# Side-chain swaps in a minibinder against a DUF3887 domain-containing protein

The surface that the binder covered on its target, a DUF3887 domain-containing protein from Bacillaceae, had two adjoining parts. One was a set of strands presenting aromatic rings among small side chains, and the other was a helical stretch where nonpolar residues lay among acidic ones. The binder was a 74-residue minibinder with two helices.

Target sequence: MKKYIIMMIITGLLILTGCNSNGGEEQEANGMNGTEENVNGEIEDDNGIDHEQAVAIAEEYISHLSQGDFEIAYDFFNEVMKAEIEVSELGDIWETLESQVGTYIDQDFNSTQEVENYKVVLINGLFDGADVVFTVTIDTNYEIAGFFVQ

Starting binder sequence: SESAAERLRRYYIRQLQLFKEIRRALRALRAARERGDEEEEEEAREALEELREAQRRNYRAVREVLEEARRRSQ

A model of the two together, with the target as the first chain:
């Protein structure tokens, strides 16, 4: 009974994600082509933020969240983010996410996109009840300026 | 006026707030069920549905910012 209620909430979030934003977001990602053009991260370094470094930071951040290392993950935030959120709130976000989509299994790099002076890193998150896309925004100091789950 | 980056930050903060409210509403739902309080249970279910709709709108807003930014970079 309790599992089905949690699954229904997760399913509701999934259906919305699949219907409007869809879990298979292959439509617009800059890195959606397979081989080298458009998919190679080095092509996307025009705003002075190194692709490999930004991706590594974003992946490490998600990995710390998945291990429950919220204090370590929190240290990745820039000062603006730290002014808006506390460590305990970051932990609450992760716990709420898992209540909606199940237990974390793995992650896989999706693509990057440049927005002004930021590099936005998209990472696929595989959970046992659903897939999500993490959006991790990296600033010019290689700190996290934004975090979103879709 | 407001940059794409500033819009994304607002939506990220909104998402943080929504997760917090959802967690609170889920606890209220559980408590209402344990008490057998049907009125409180219905109120909690309605609150959860409104919060899920707000998540949908916030997610769409983020997607739109990213799509607009991608078009400009072409």
């Amino acid at each position: 009974m309790k599992k089905y209620i949690i699954m229904m909430i997760i399913t509701g979030l999934l259906i919305l994600t699949g219907c409007n934003s869809n879990g298979g977001e292959e439509q617009e990602a800059n890195g959606m082509n397979g081989t080298e053009e458009n998919v190679n991260g080095e092509i996307e370094d025009d705003n002075g933020i190194d692709h490999e470094q930004a991706v590594a930071i974003a992946e490490e951040y998600i990995s710390h969240l998945s291990q429950g290392d919220f204090e370590i993950a929190y240290d990745f935030f820039n000062e603006v983010m730290k002014a808006e959120i506390e460590v305990s709130e970051l932990g609450d976000i992760w716990e709420t996410l898992e209540s909606q989509v199940g237990t974390y299994i793995d992650q896989d790099f999706n693509s990057t996109q440049e927005v002004e002076n930021y590099k936005v890193v998209l990472i696929n998150g595989l959970f046992d009840g659903a897939d999500v896309v993490f959006t991790v925004t990296i600033d010019t100091n290689y700190e996290i300026a934004g975090f979103f789950v879709q | 006026s407001e940059s794409a980056a500033e819009r994304l930050r607002r939506y990220y903060i909104r998402q943080l707030q929504l997760f917090k409210e959802i967690r609170r509403a889920l606890r209220a739902l559980r408590a209402a069920r344990e008490r057998g309080d049907e009125e409180e249970e219905e109120e909690a279910r309605e609150a959860l549905e409104e919060l899920r709709e707000a998540q949908r709108r916030n997610y769409r807003a983020v997607r739109e910012v990213l799509e607009e930014a991608r078009r400009r970079s072409q």

At the start, the binder's first helix ran from the target's Glu116, across Phe148, to Ile93 and Thr96, while its second helix lay along the strands. All structures and binding effects described here were predicted by computer, not measured. Each variant was built on and compared with the current lead, initially the starting design.

## Q15N and A69F

The swaps evaluated were Q15N and A69F, and the result was predicted to bind more loosely than the current lead. The binder's Gln15 had rested against the target's Phe148 and hydrogen-bonded to the Val149 backbone, while Ala69 on the second helix had met the target's Val115. Asparagine may have been too short or phenylalanine too bulky, but the variant could not be placed reliably enough to tell. The starting design stayed.

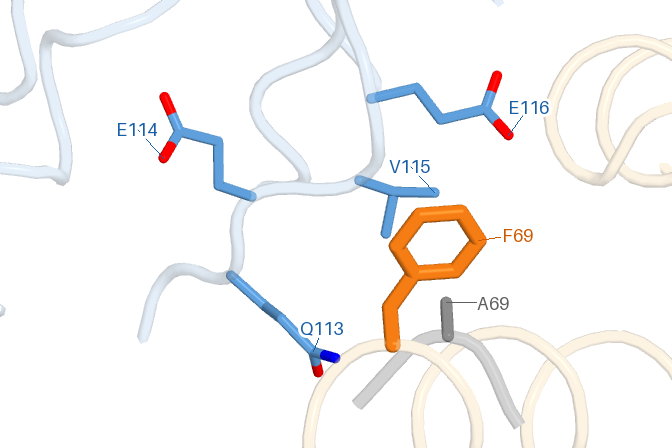
A69F near the target's Gln113, Val115 and Glu116, with the old side chain gray, the new one orange and target residues blue. Throughout, dashed lines are the polar contacts of just the one model drawn; the text follows the consensus of the predictions, so the two can differ.

## Y11F and L26M

After Y11F and L26M, the modelled interaction was essentially undisturbed. Before and after, binder position 11 only grazed the target's Phe148, and position 26 its Ser99. Such marginal sites probably had little to lose from conservative swaps. The binder moved, bringing its Phe19 against the target's Val149, but neither swap was kept.

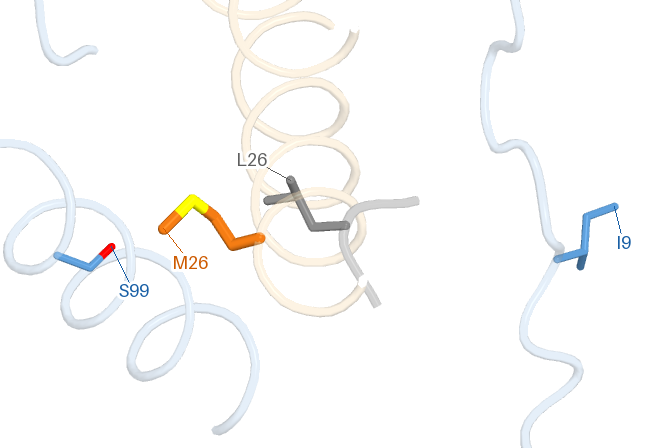
L26M with the target's Ile9 and Ser99.

## R9K and I22H

With R9K and I22H, the predicted association seemed to deteriorate. The binder's Arg9 had leaned on the target's Val80, and its Ile22 had skimmed the target's Thr96 and Gln100. No dependable arrangement emerged for the variant, so the contacts could not explain the decline. Both swaps were dropped.

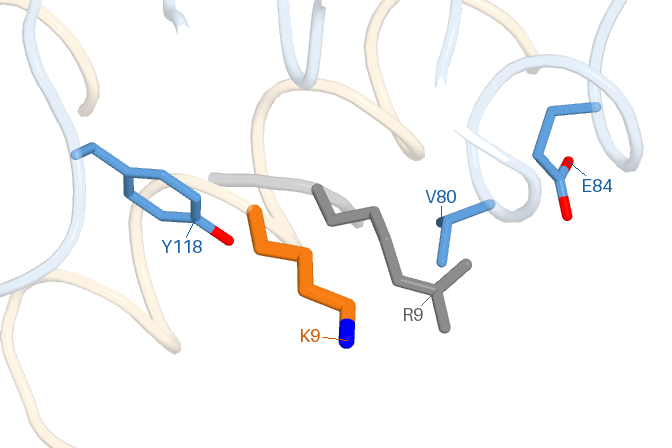
R9K with the target's Val80, Glu84 and Tyr118.

## F19L and R23H

The F19L and R23H variant's affinity was estimated to be far higher than that of the current lead. The binder's Phe19 had contacted the target's Ile93 and Thr96, and the smaller leucine retained Ile93. His23 stayed against the target's Asp92, as arginine had, and added a hydrogen bond to Thr96.

The binder also resettled: its Tyr12 reached the target's Thr137, its Leu16 met the target's Met81, and its Gln17 hydrogen-bonded to the target's Glu84. In exchange, Tyr12 left the target's Phe147 and Gln15 lost its bond to the target's Val149. More compact side chains may have seated the first helix better, though neither swap was tested alone. This variant became the current lead.

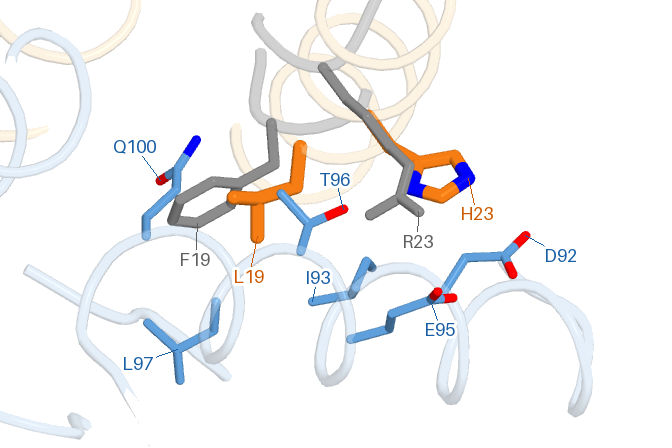
F19L and R23H with the target's Asp92, Ile93, Glu95 and Thr96.

## A4R and R30E

The swaps evaluated were A4R and R30E, and the result was predicted to bind more tightly than the current lead. The binder's Arg4 preserved alanine's backbone hydrogen bond to the target's Glu116 and also reached Val115. Binder position 30 made no lasting contact in either form. Arginine's longer reach was a plausible contributor, but an indirect effect of Glu30 could not be excluded. Both swaps were carried forward.

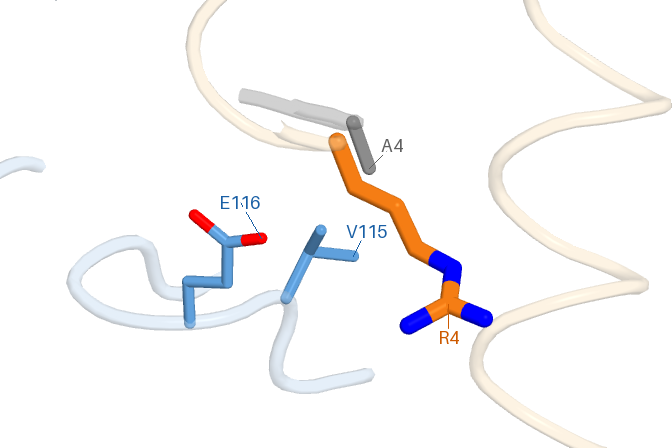
A4R with the target's Val115 and Glu116.

## I13V, I22M and Q55R

Due to I13V, I22M and Q55R, the modelled interaction was undermined. The binder's Ile13 had spanned the target's Val80 and Glu84, whereas valine, one carbon smaller, reached only Glu84. At previously unengaged positions, Met22 brushed the target's Thr96 and Gln100, and Arg55 its Val149. These faint contacts perhaps failed to offset the lost coverage, which included the binder's Leu8 leaving the target's Tyr118. The current lead stood.

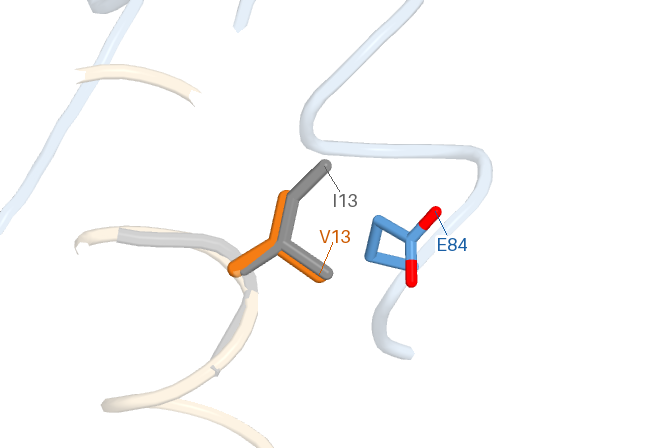
I13V with the target's Glu84, the old binder laid onto the new pose.

## Q15W and H23N

With Q15W and H23N, the predicted association seemed to deteriorate sharply. The binder's Trp15 extended glutamine's contact with the target's Phe148 to Phe147 and Val149. Asn23 kept histidine's hydrogen bond to the target's Thr96 but no longer lay against Asp92. The binder's Leu8 and Leu16 also parted from the target's Tyr118 and Ile85, respectively. The large indole may have gained local contact at the expense of the whole helix's fit, although Asn23 could have shared the blame. Neither was kept.

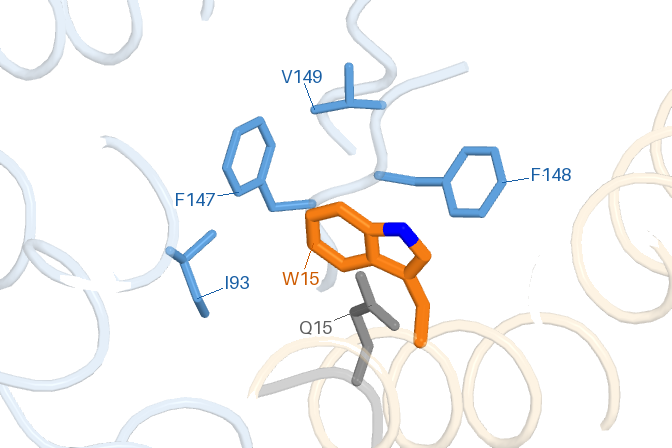
Q15W with the target's Ile93, Phe147, Phe148 and Val149.

## R9Q and L16I

The R9Q and L16I variant's affinity was estimated to be close to that of the current lead. The binder's Gln9 met the target's Val80 just as arginine had, suggesting that a positive charge was dispensable there. Ile16 retained leucine's contacts with the target's Met81 and Ile85 and added Glu84, consistent with an equally large nonpolar side chain filling the same space. The current lead was retained.

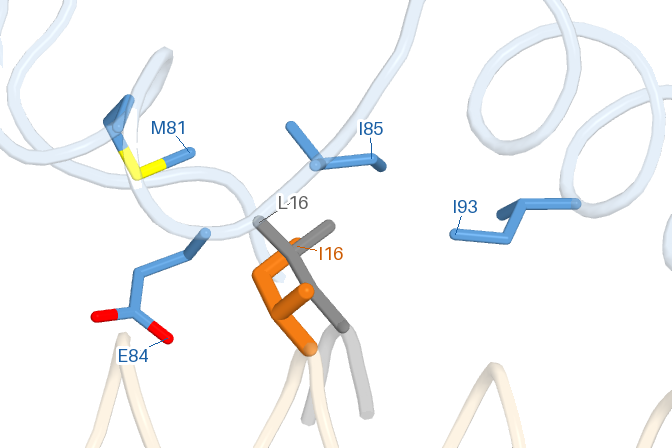
L16I with the target's Met81, Glu84, Ile85 and Ile93.

## Q15I and R60V

The swaps evaluated were Q15I and R60V, and the result was predicted to bind more loosely than the current lead. Binder position 15 still rested on the target's Phe148, and position 60 remained unengaged, so the contacts offered no clear explanation. Both new side chains branch near the backbone, which generally suits helices poorly and may have mattered here. The variant was set aside.

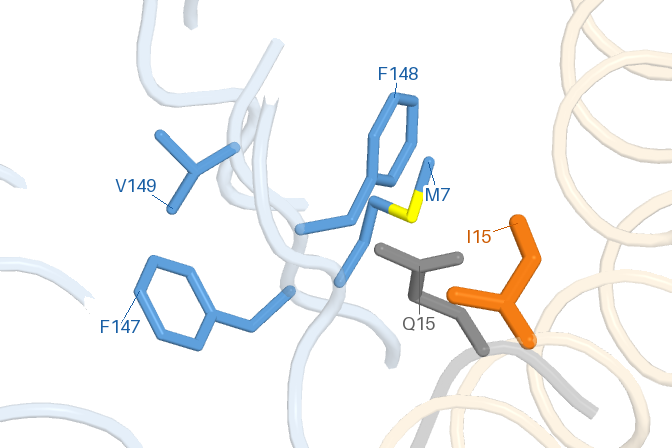
Q15I with the target's Phe147, Phe148 and Val149.

## H23R and Y59D

Due to H23R and Y59D, the modelled interaction was severely undermined. The binder's Tyr59 had contacted the target's Ile15, Phe148 and Gln150, hydrogen-bonding to the last; aspartate kept only Phe148. Arg23 traded histidine's hydrogen bond to the target's Thr96 for salt bridges with Glu89 and Asp92. The binder's Gln15 gained a bond to the target's Phe147 backbone, while its Leu8 left the target's Tyr118. Replacing an aromatic ring with a charge beside Phe148 was probably costly, and the salt bridges did not rescue the pair. Both were discarded.

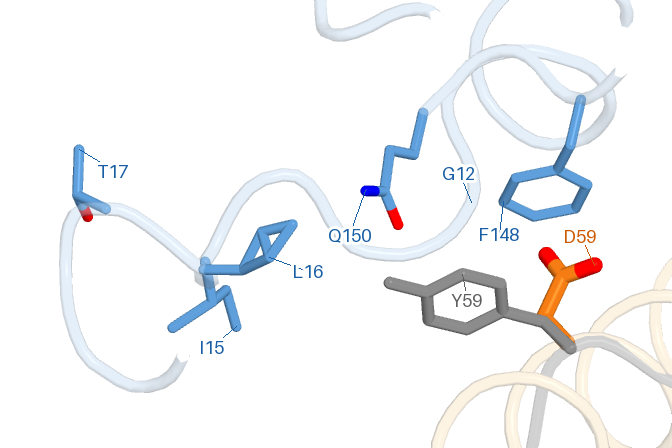
Y59D with the target's Ile15, Phe148 and Gln150.

## S3N and Y12F

With S3N and Y12F, the predicted association seemed to deteriorate. The binder's Asn3 lost serine's hydrogen bond to the target's Glu116. Phe12 kept tyrosine's contacts with the target's Thr137, Gly146 and Phe148 and added Ala145, but lacked the hydroxyl that had bonded to Thr137. Elsewhere, the binder's Arg4 exchanged its backbone bond to Glu116 for a salt bridge, and its Leu26 reached the target's Gln100. The missing hydrogen bonds may have outweighed these gains, and the current lead stayed.

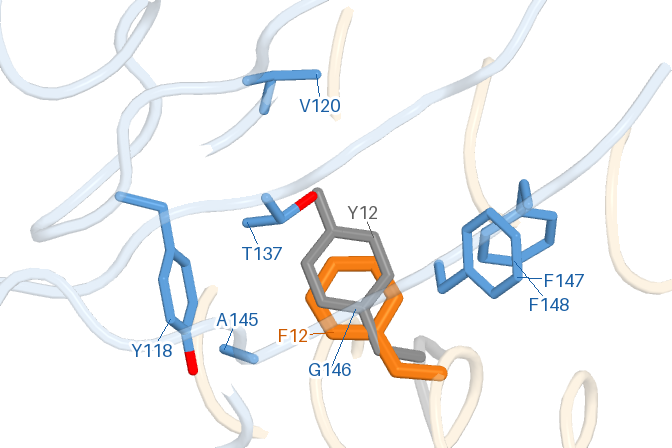
Y12F with the target's Thr137, Ala145, Gly146 and Phe148.

## R9L, Q17M and L66Q

The R9L, Q17M and L66Q variant's affinity was estimated to be higher than that of the current lead. Where the binder's Arg9 had met the target's Val80, leucine settled among Tyr118, Thr137 and Ala145 on the strands. Met17 turned glutamine's glancing approach to the target's Glu84 into contact with both Glu84 and Ile85. Gln66 gave up leucine's hold on the target's Gln113 and Val120 and merely grazed Gln150.

As the binder moved, its Tyr12, Ile13 and Gln15 engaged the target's Thr135, Met81 and Val149 backbone, respectively. Its Leu8 left the target's Val115 and Tyr118, and Tyr12 lost its bond to Thr137. Better nonpolar coverage by the first helix plausibly outweighed the losses, though no single swap could be credited. All three were carried forward.

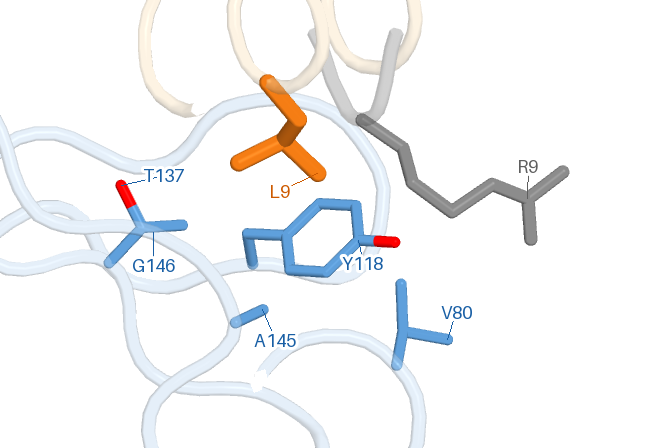
R9L with the target's Val80, Tyr118, Thr137 and Ala145.

## L19S and R70Y

The swaps evaluated were L19S and R70Y, and the result was predicted to bind much more loosely than the current lead. The binder's Leu19 had by then covered the target's Ile93 and Thr96, with a backbone hydrogen bond to the latter; serine reached only Ile93. Tyr70 brushed the target's Thr17, where arginine had made no lasting contact. The binder's His23 switched its hydrogen bond from the target's Glu95 to Thr96, and its Ala5 lost a backbone bond to the target's Glu116. A small polar residue probably covered Ile93 poorly. Neither swap was kept.

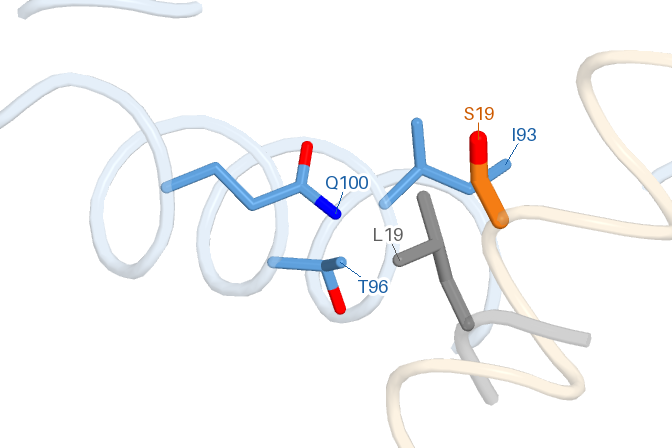
L19S with the target's Ile93, Thr96 and Gln100.

## L9V and L19E

Due to L9V and L19E, the modelled interaction was greatly undermined. The binder's Leu9 had sat against the target's strands and its Leu19 against the target's Ile93 and Thr96, but the variant had no trustworthy placement. Valine may have fallen short of the strands, and glutamate would have brought negative charge to a nonpolar patch edged with acids. The current lead stood.

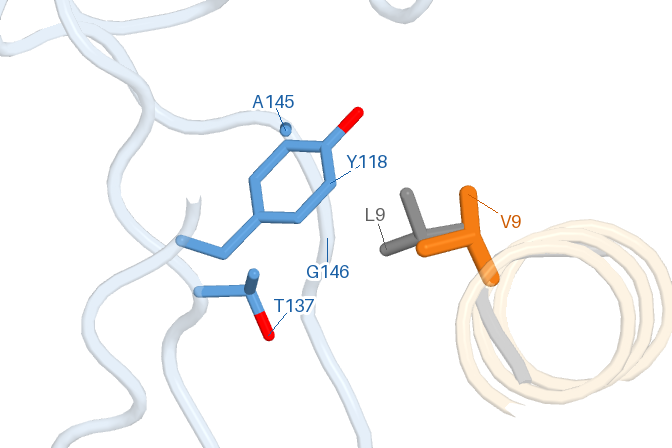
L9V with the target's Tyr118, Thr137 and Ala145, the variant laid onto the earlier design's pose.

## L16F, M17E and Y59N

With L16F, M17E and Y59N, the predicted association seemed to deteriorate greatly. The binder's Phe16 kept leucine's contacts with the target's Ile85, Ile93 and Phe147 and added Met81. However, Glu17 lost methionine's hold on the target's Glu84 and Ile85, possibly through charge repulsion, and Asn59 retained the target's Phe148 but lost Gln150. The binder's Leu9 and Ile13 also left the target's Thr137 and Met81, respectively. Any of the swaps could have contributed, and all were dropped.

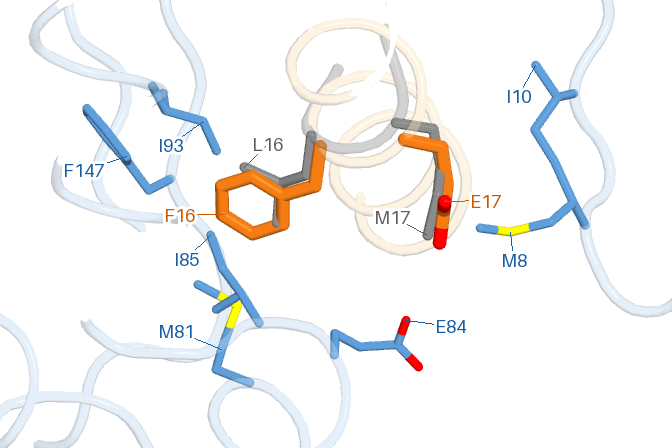
L16F and M17E with the target's Met81, Glu84, Ile85, Ile93 and Phe147, the old binder laid onto the new pose.

## R4K and R70A

The R4K and R70A variant's affinity was estimated to be close to that of the current lead. The binder's Lys4 kept arginine's backbone hydrogen bond to the target's Glu116, along with its charge, and position 70 stayed unengaged. Neither arginine side chain appeared essential in this setting, and the current lead was unchanged.

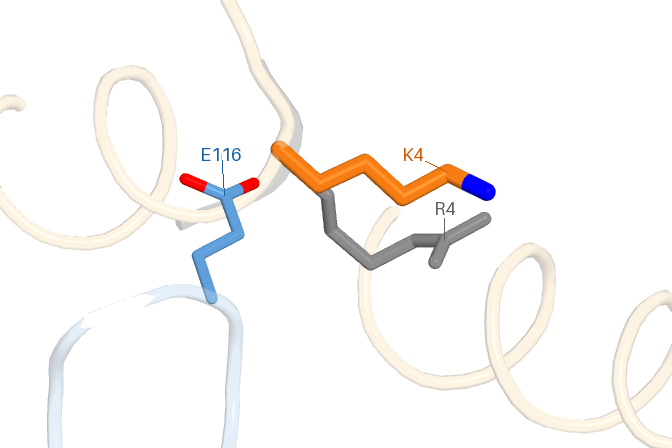
R4K with the target's Glu116.

## L9M and L16V

The swaps evaluated were L9M and L16V, and the result was predicted to bind far more loosely than the current lead. The binder's Met9 preserved leucine's contacts with the target's Tyr118, Thr137 and Ala145. Val16 still met the target's Ile85 and Ile93 but no longer reached Phe147. Although the binder's Lys20 gained contact with Ile93, its Met17 left Ile85, and its Ala5 and Leu19 lost their backbone hydrogen bonds. An underfilled site at position 16 was a plausible but unisolated cause. Neither swap was kept.

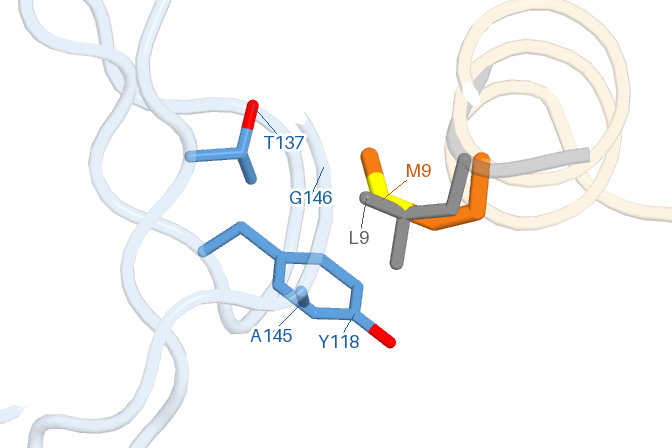
L9M with the target's Tyr118, Thr137 and Ala145, the old binder laid onto the new pose.

## A4R, R9L, Q17M, F19L, R23H, R30E and L66Q together

The best design overall carried these seven swaps. It was predicted to bind far better than the starting design, and its interface was modelled with confidence.

Final binder sequence: SESRAERLLRYYIRQLMLLKEIHRALRALEAARERGDEEEEEEAREALEELREAQRRNYRAVREVQEEARRRSQ

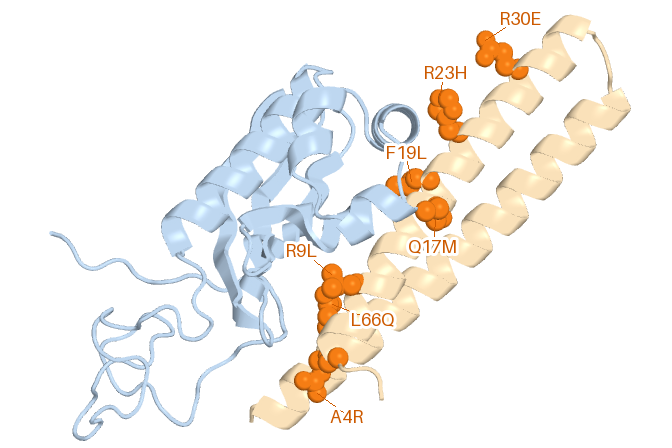
The whole final complex, with the target pale blue, the binder pale orange and side chains that differ from the start as orange spheres.

## What this target wants from a binder

The predictions favored a helix with a nonpolar face spanning both parts of the site. The binder's Leu9 lay by the target's Tyr118 and Ala145, while its Ile13, Leu16, Met17 and Leu19 covered the target's Met81, Ile85 and Ile93. Position 16 appeared to suit a leucine-sized side chain, with isoleucine tolerated in an earlier lead. Around the target's Phe148, the favored binder residues were Tyr12, Gln15 and Tyr59, alongside the untested Val62. Polar contacts secured the ends, with binder residues 3 to 5 bonding to the target's Glu116, Lys20 pairing with its Glu89, and a compact His23 meeting its Asp92 and Glu95.

The predictions disfavored variants with valine at binder position 13 or 16, serine or glutamate at 19, an acid at 17, a short polar residue at 59, or any tested replacement of Gln15. Extra bulk and new salt bridges did not reliably help when other contacts were lost. Because every variant combined swaps, these preferences for individual positions remain inferences.